# Side-chain swaps in a nanobody against a ChrR-like cupin

An arginine projected from a β-strand of the target, its charged side chain set among alanines, glycines and leucines. This patch, on a ChrR-like cupin domain-containing protein from Pseudomonadota, was the modelled site of a nanobody (VHH). All structures and outcomes below came from computation, and no affinity was measured.

Target sequence: MDIHRAATREWAATDIAGVERCLFRNHEEGGRTSVVRLQAGSLFPRHRHEAGEDVLVIAGRVAIGGAELAPGDYLYTAPGEEHDVRALTDAVIFVSSPRPTPRLD

Starting nanobody: EVQLVESGGGLVQPGGSLTLSCAASGFTSSINAMAWYRQAPGKKRELVAGIWNDGFAFYMDSVKGRFTISRDNAKNSVYLQMNSLRAEDTAVYYCAAVTVLGGKRYKYWGQGTLVTVSS

The predicted pose of the binder on its target:
Amino acid sequence: MDIHRAATREWAATDIAGVERCLFRNHEEGGRTSVVRLQAGSLFPRHRHEAGEDVLVIAGRVAIGGAELAPGDYLYTAPGEEHDVRALTDAVIFVSSPRPTPRLD
Amino acid sequence: EVQLVESGGGLVQPGGSLTLSCAASGFTSSINAMAWYRQAPGKKRELVAGIWNDGFAFYMDSVKGRFTISRDNAKNSVYLQMNSLRAEDTAVYYCAAVTVLGGKRYKYWGQGTLVTVSS
Repeated sequence: MDIHRAATREWAATDIAGVERCLFRNHEEGGRTSVVRLQAGSLFPRHRHEAGEDVLVIAGRVAIGGAELAPGDYLYTAPGEEHDVRALTDAVIFVSSPRPTPRLD
Repeated sequence: EVQLVESGGGLVQPGGSLTLSCAASGFTSSINAMAWYRQAPGKKRELVAGIWNDGFAFYMDSVKGRFTISRDNAKNSVYLQMNSLRAEDTAVYYCAAVTVLGGKRYKYWGQGTLVTVSS
């Protein structure tokens, strides 16, 4: 059992301006389960998914591949699919994939 | 030296239309996204609509279908066409811009333009 309390999350900067990550765990195949915090107007560039990826919106609004999502909305990205992520407001999303999601740009 | 200057506010009757303009000057890098916010008396400033430099636009539910945001990258300008105005649209409207320079995000605000919707 591995517990991560919301009140004590540690946010690490990513190489994308306005985007931070709180890592929960690494997967054996190189993927991650994490929570991502995005400032309004941030853009995570288009990236490819080698395995499926689960996304749940915790707070704010995002557009993923042009689909707008609100808190509580869930998105599954199938292997081989590509998308960008745009923060329409300040936003927080849960993200999990068993394999890495390399950027294409 | 960086400035965002809003214009086009005024008094309009319910059901009327206004076009707001925001001109950006003094920026040394491209503006990644521009947006309109509004603040009604006694309320928090709220996002209304935004647009990225590639033309991707979005709207909050309260204005979707009535407002249209557009952008002229050559002029560093953003526009808000407001149709079917209602009394609850009365607010000071602020332009905002987001840039990235040296891997760091910066957000800038204009001074605001007043829109009053009243009989």

Numbering runs sequentially along each chain and follows no antibody scheme. Each design introduced swaps into the reference, meaning the best nanobody so far, and was compared with it. Swaps were carried forward only when a design became the reference.

## CDR2 and the target strands

The first design combined D54G and V100T. In CDR2, Asp54 had formed a salt bridge with target Arg86, while Val100 in CDR3 had rested against target Ala17. Predicted binding was greatly reduced, and no reliable pose emerged. Loss of the charge pair was a plausible cause, but neither swap was tested alone.

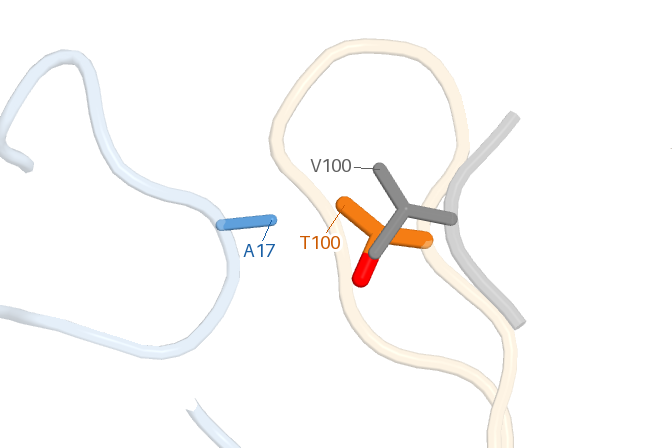
V100T near target Ala17, overlaid on the reference pose, with the old side chain gray, the new one orange and the target blue. In every panel, a dashed line is a polar contact in that particular model; the discussion ignores those that don't recur across predictions.

W52Y replaced a tryptophan that had contacted target Gly41, Arg86, Ala87 and Leu88 and hydrogen-bonded to the Gly41 backbone. The swap was predicted to be strongly deleterious. The nanobody could not be placed with confidence, which suggested that an aromatic ring alone was insufficient here.

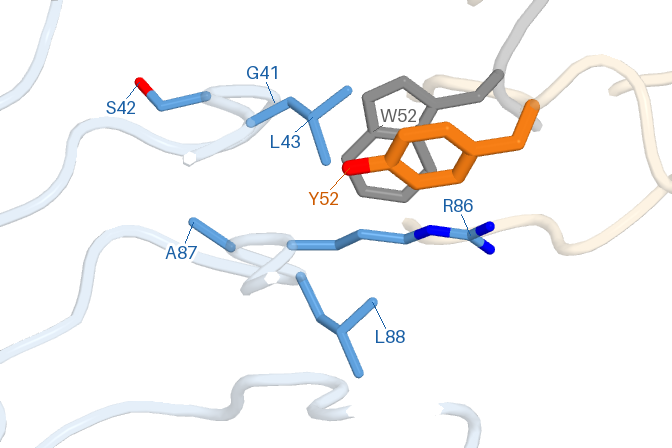
W52Y beside target Gly41, Arg86, Ala87 and Leu88.

W52L changed the same tryptophan and was paired with V98M, at a CDR3 valine that had grazed target Ala40. This design was predicted to bind far worse. Its pose was uncertain. Leucine may have been a poor substitute for a flat ring, although the longer methionine could also have interfered.

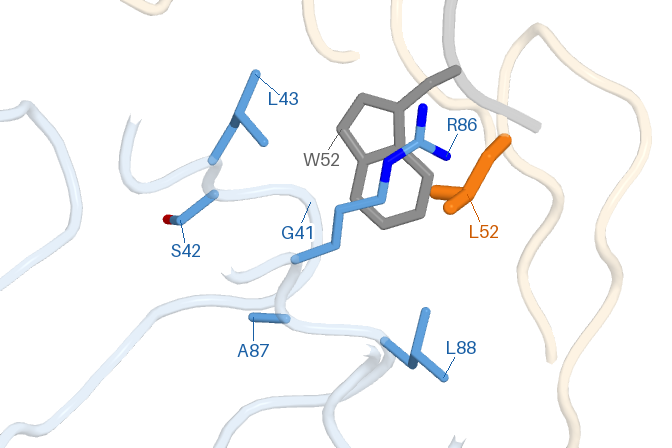
W52L with target Gly41 to Leu43 and Arg86 to Leu88.

F56V and V100A shortened two hydrophobic side chains: Phe56, which had covered target Ala63 and Arg86, and Val100, which had met target Ala17. The predicted effect was negative. No dependable pose was obtained, but less buried nonpolar surface at either position could have accounted for the result.

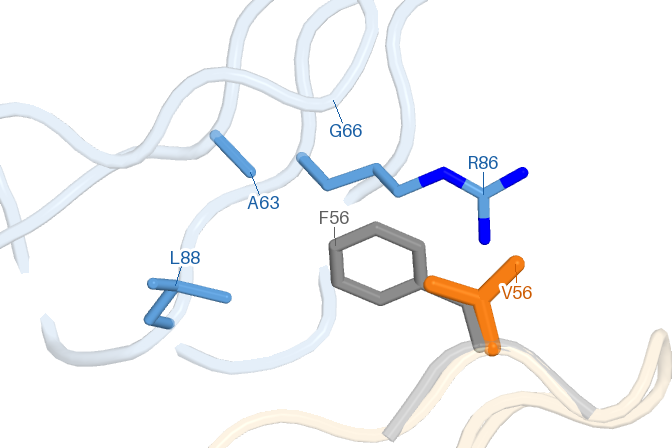
F56V near target Ala63, Gly66 and Arg86.

F58Y added a hydroxyl to the CDR2 ring that had leaned on target Leu88. Predicted binding was reduced, and the complex had no well-defined arrangement. The polar group may have been costly to accommodate beside a leucine.

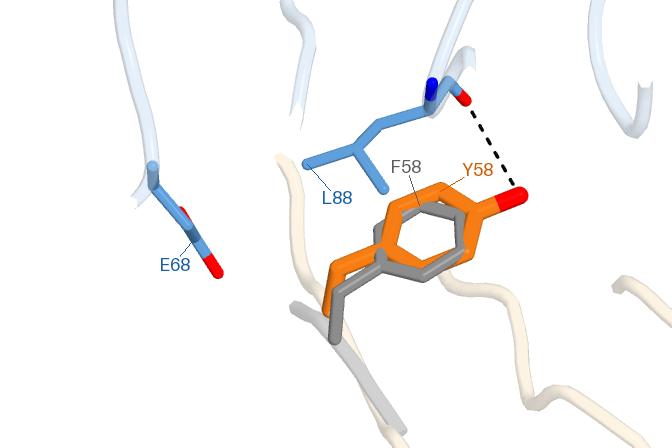
F58Y with target Glu68 and Leu88.

## CDR3, the target loops and the neighboring strands

The next design carried T99V and R105L, both in CDR3. Thr99 had made no consistent target contact, whereas Arg105 had lain against target Gln39 and hydrogen-bonded to the backbone of Ala40. Predicted binding was greatly improved, and this design became the reference.

Leu105 settled against target Ala17, Gly18 and Ser42, while Val99 still lacked a consistent partner. Elsewhere, nanobody Phe56 reached target Gly66, and nanobody Val98 reached target Gly41. Leucine probably suited this patch of small residues better than a long, charged side chain did, although Val99 may have contributed by shaping the loop.

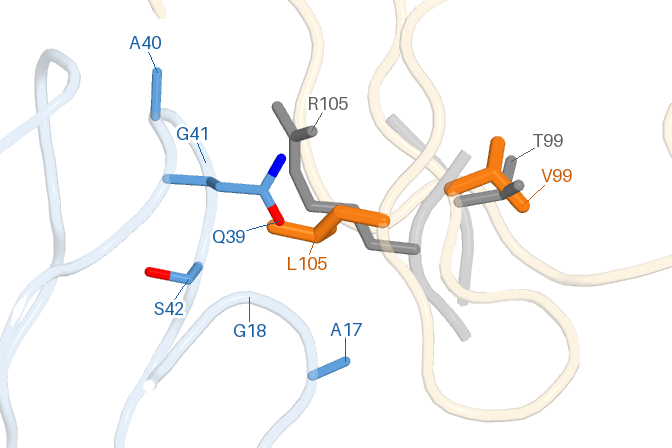
R105L and T99V with target Ala17, Gly18 and Gln39 to Ser42.

D54G and F58A removed both the carboxylate paired with target Arg86 and the ring beside target Leu88. The predicted effect was strongly negative, with no credible pose. Both designs containing D54G thus fared poorly, consistent with a useful salt bridge, but each included a second swap.

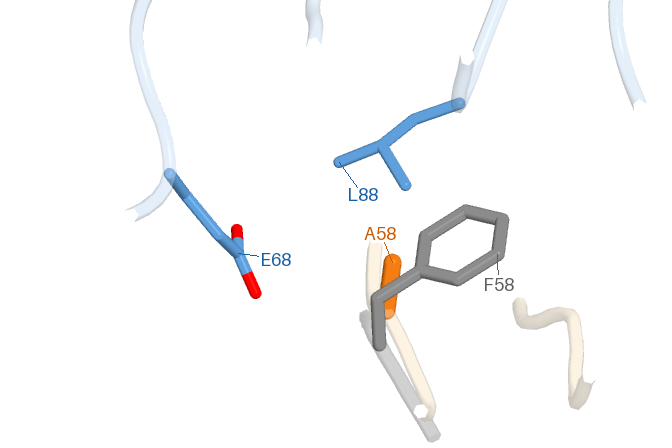
F58A overlaid on the reference pose, near target Glu68 and Leu88.

W52S was combined with L105F. In the reference, Trp52 had touched target Gly41 and Arg86 to Leu88, and Leu105 had touched target Ala17, Gly18 and Ser42. The pair was predicted to be highly deleterious, and the placement was unresolved. Serine probably left much of the tryptophan's space empty, and the effect of Phe105 could not be separated from that loss.

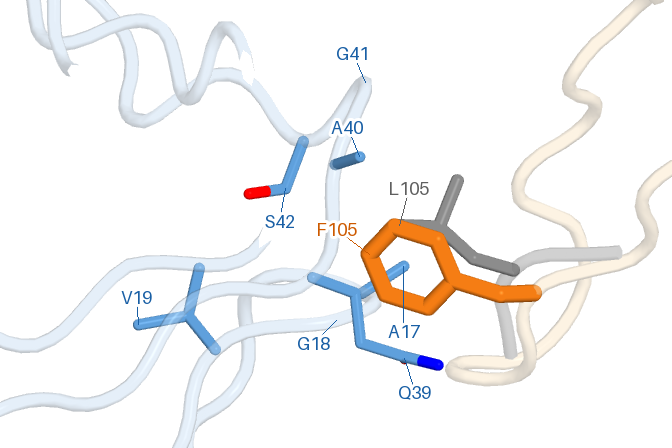
L105F overlaid on the reference pose, near target Ala17, Gly18 and Ser42.

W52R put a flexible, positively charged side chain in place of the ring next to target Gly41 and Arg86. The design was predicted to bind much worse and yielded no trustworthy pose. Loss of the ring and repulsion from Arg86 were both possible causes.

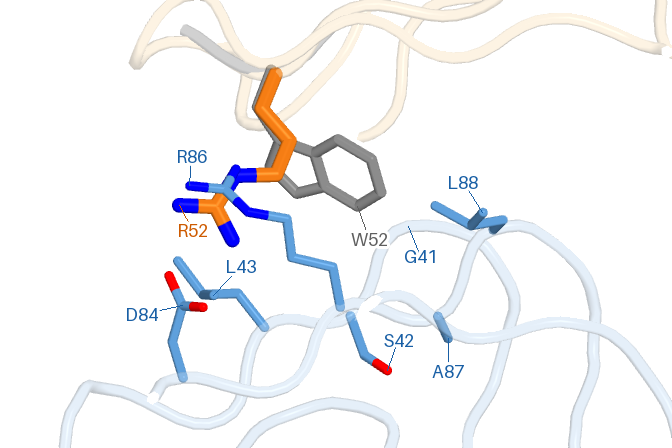
W52R overlaid on the reference pose, near target Gly41, Asp84 and Arg86.

Y59N altered a CDR2 residue without a persistent target contact, and L105V shortened the leucine lying on target Ala17, Gly18 and Ser42. Together they were predicted to be deleterious. Asn59 only brushed target Glu68, Val105 retained Ala17 alone, and nanobody Val98 lost its contact with target Gly41. Valine appeared too short to span the patch, though Y59N may have shared responsibility.

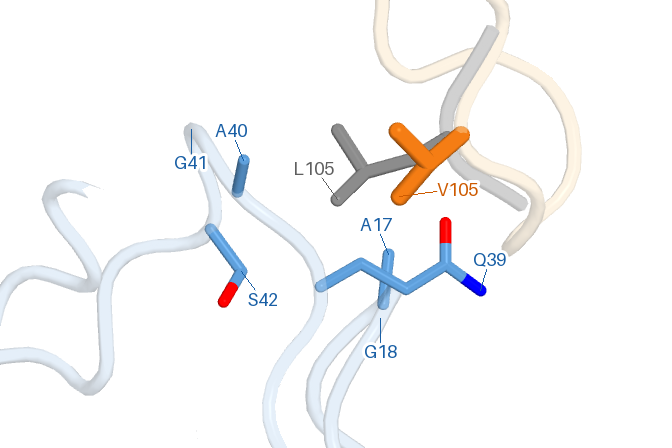
L105V beside target Ala17, Gly18 and Ser42.

## Around target Gly41

W52F placed a smaller, wholly nonpolar ring where tryptophan had met target Gly41, Arg86, Ala87 and Leu88. The swap was predicted to be beneficial, and the design became the reference. Phe52 kept the contacts with Gly41 and Arg86, and Asn32 in CDR1 gained a hydrogen bond to the Gly41 backbone. The compact ring may have allowed CDR1 to approach. Tyrosine is similar in size, so its earlier result suggested that a hydroxyl was poorly tolerated here.

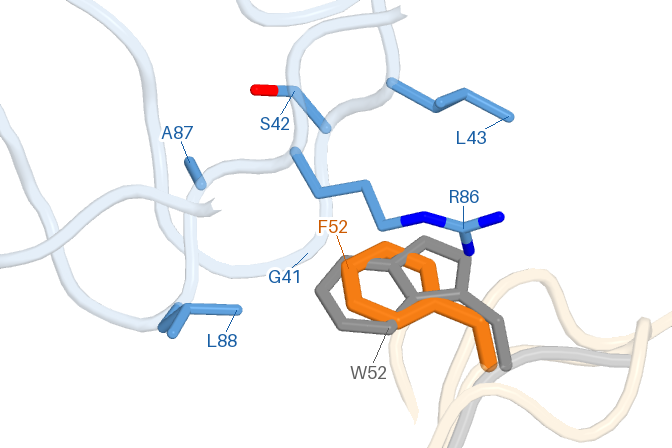
W52F among target Gly41, Arg86, Ala87 and Leu88.

N32Q lengthened the amide side chain bonded to target Gly41, while K104L replaced a CDR3 lysine at the fringe of target Ala17. This design was predicted to bind better and was adopted as the reference. Gln32 kept the hydrogen bond and Leu104 remained peripheral, so the contacts did not explain the gain or show which swap produced it.

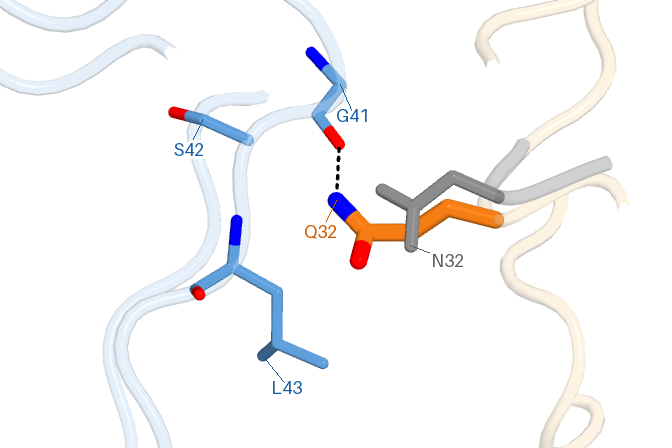
N32Q beside target Gly41, Ser42 and Leu43.

## The CDR2 aromatic face and its flanks

F56D and L104F changed the ring spanning target Ala63, Gly66 and Arg86, along with the leucine skimming target Ala17. Predicted binding was reduced. Asp56 formed a salt bridge with Arg86 but gave up Ala63 and Gly66, and Phe104 stayed marginal. The added charge pair apparently did not repay the lost nonpolar contact, although an effect of L104F could not be excluded.

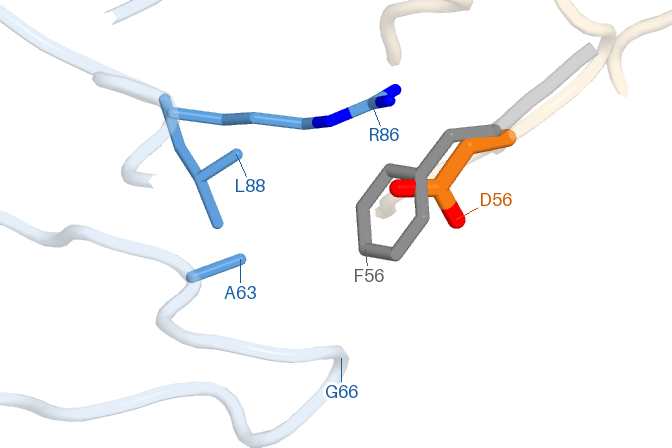
F56D with target Ala63, Gly66 and Arg86.

Q32M removed the amide bonded to target Gly41, and A57G trimmed a residue in faint contact with target Glu68. The predicted effect was negative. Met32 lay against target Ser42 without the hydrogen bond, while Gly57 still grazed Glu68. The missing bond was a likely cause, as was extra CDR2 flexibility from glycine.

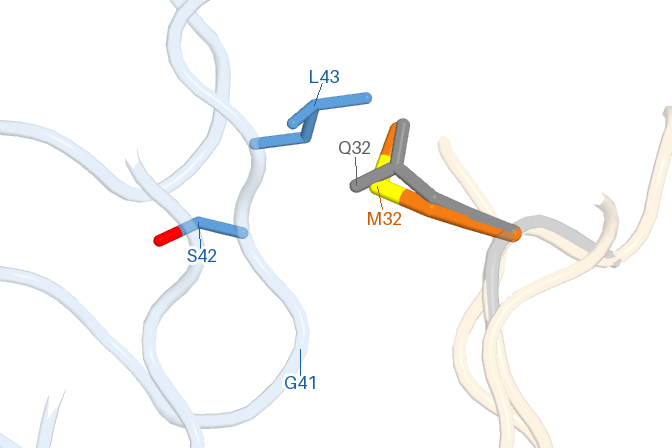
Q32M near target Gly41, Ser42 and Leu43.

F56A and A57Y removed the ring covering target Ala63, Gly66 and Arg86 and added one at the adjacent position, which had lightly touched target Glu68. The design was predicted to bind worse. Ala56 scarcely reached Arg86, and Tyr57 found no lasting target contact, so the new ring evidently did not stand in for the old.

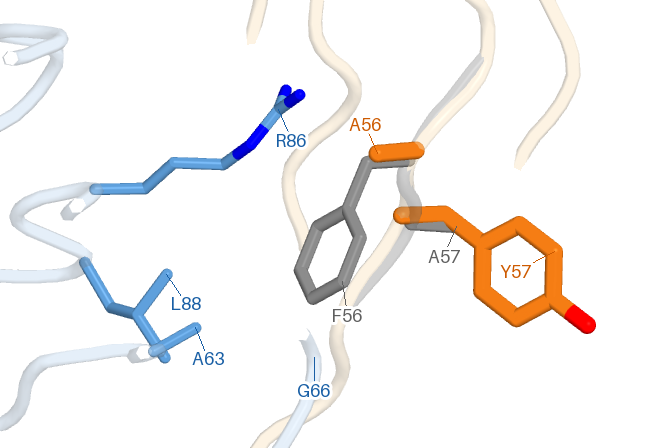
F56A and A57Y with target Ala63, Gly66 and Arg86.

F52Y added a hydroxyl to the ring against target Gly41 and Arg86, and V100W enlarged the residue on target Ala17. Predicted binding was sharply reduced, with no convincing pose. This agreed with the earlier tyrosine result at position 52, although the bulk of Trp100 may also have mattered.

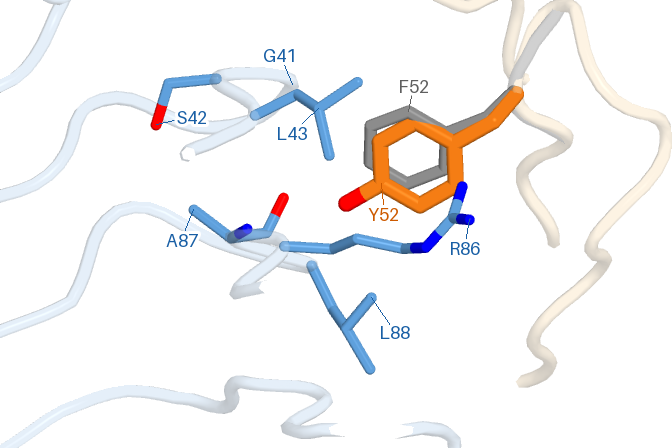
F52Y overlaid on the reference pose, near target Gly41 and Arg86.

F58I exchanged the ring beside target Leu88 for a branched aliphatic side chain. The swap was predicted to be strongly deleterious. Ile58 still touched Leu88, but Met60 in the nanobody framework lost its contact with target Arg61. Phenylalanine's shape may therefore have helped seat the adjoining framework.

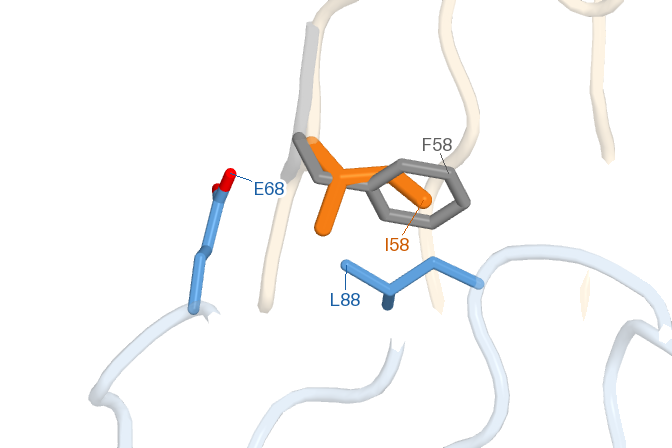
F58I beside target Glu68 and Leu88.

## The assembled interface

The best design overall carried N32Q, W52F, T99V, K104L and R105L. It was predicted to bind far better than the starting nanobody, and its interface was modelled with confidence.

Final nanobody: EVQLVESGGGLVQPGGSLTLSCAASGFTSSIQAMAWYRQAPGKKRELVAGIFNDGFAFYMDSVKGRFTISRDNAKNSVYLQMNSLRAEDTAVYYCAAVVVLGGLLYKYWGQGTLVTVSS

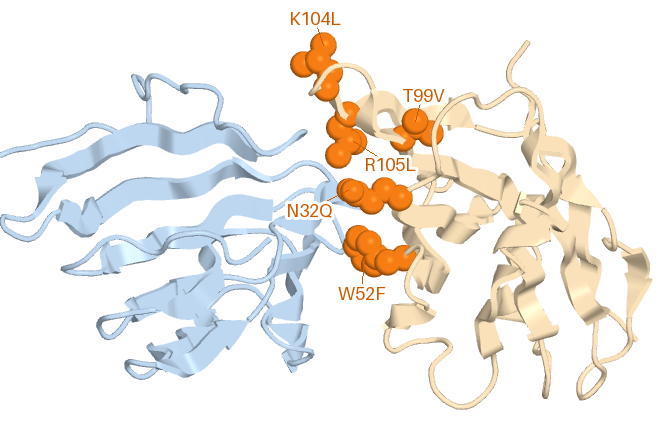
The final complex, with the target pale blue, the nanobody pale orange and the side chains that differ from the start as orange spheres.

The predictions favored three CDR2 phenylalanines: Phe52 on target Gly41 and Arg86, Phe56 on target Ala63, Gly66 and Arg86, and Phe58 on target Leu88. In CDR3 they favored aliphatic side chains, with Leu105 across target Ala17, Gly18 and Ser42, Val98 on target Gly41 and Val100 on target Ala17. The favored design also had an amide at position 32 bonded to the target Gly41 backbone, and Asp54 paired with target Arg86. Framework Met60 and Asp61 engaged target Arg61 but were never varied.

Single swaps argued most directly against tyrosine or arginine at nanobody position 52 and against tyrosine or isoleucine at 58. With the weaker evidence of paired swaps, the predictions also disfavored removing the amide at 32, the charge at 54 or the ring at 56, shortening Leu105, and replacing Val100.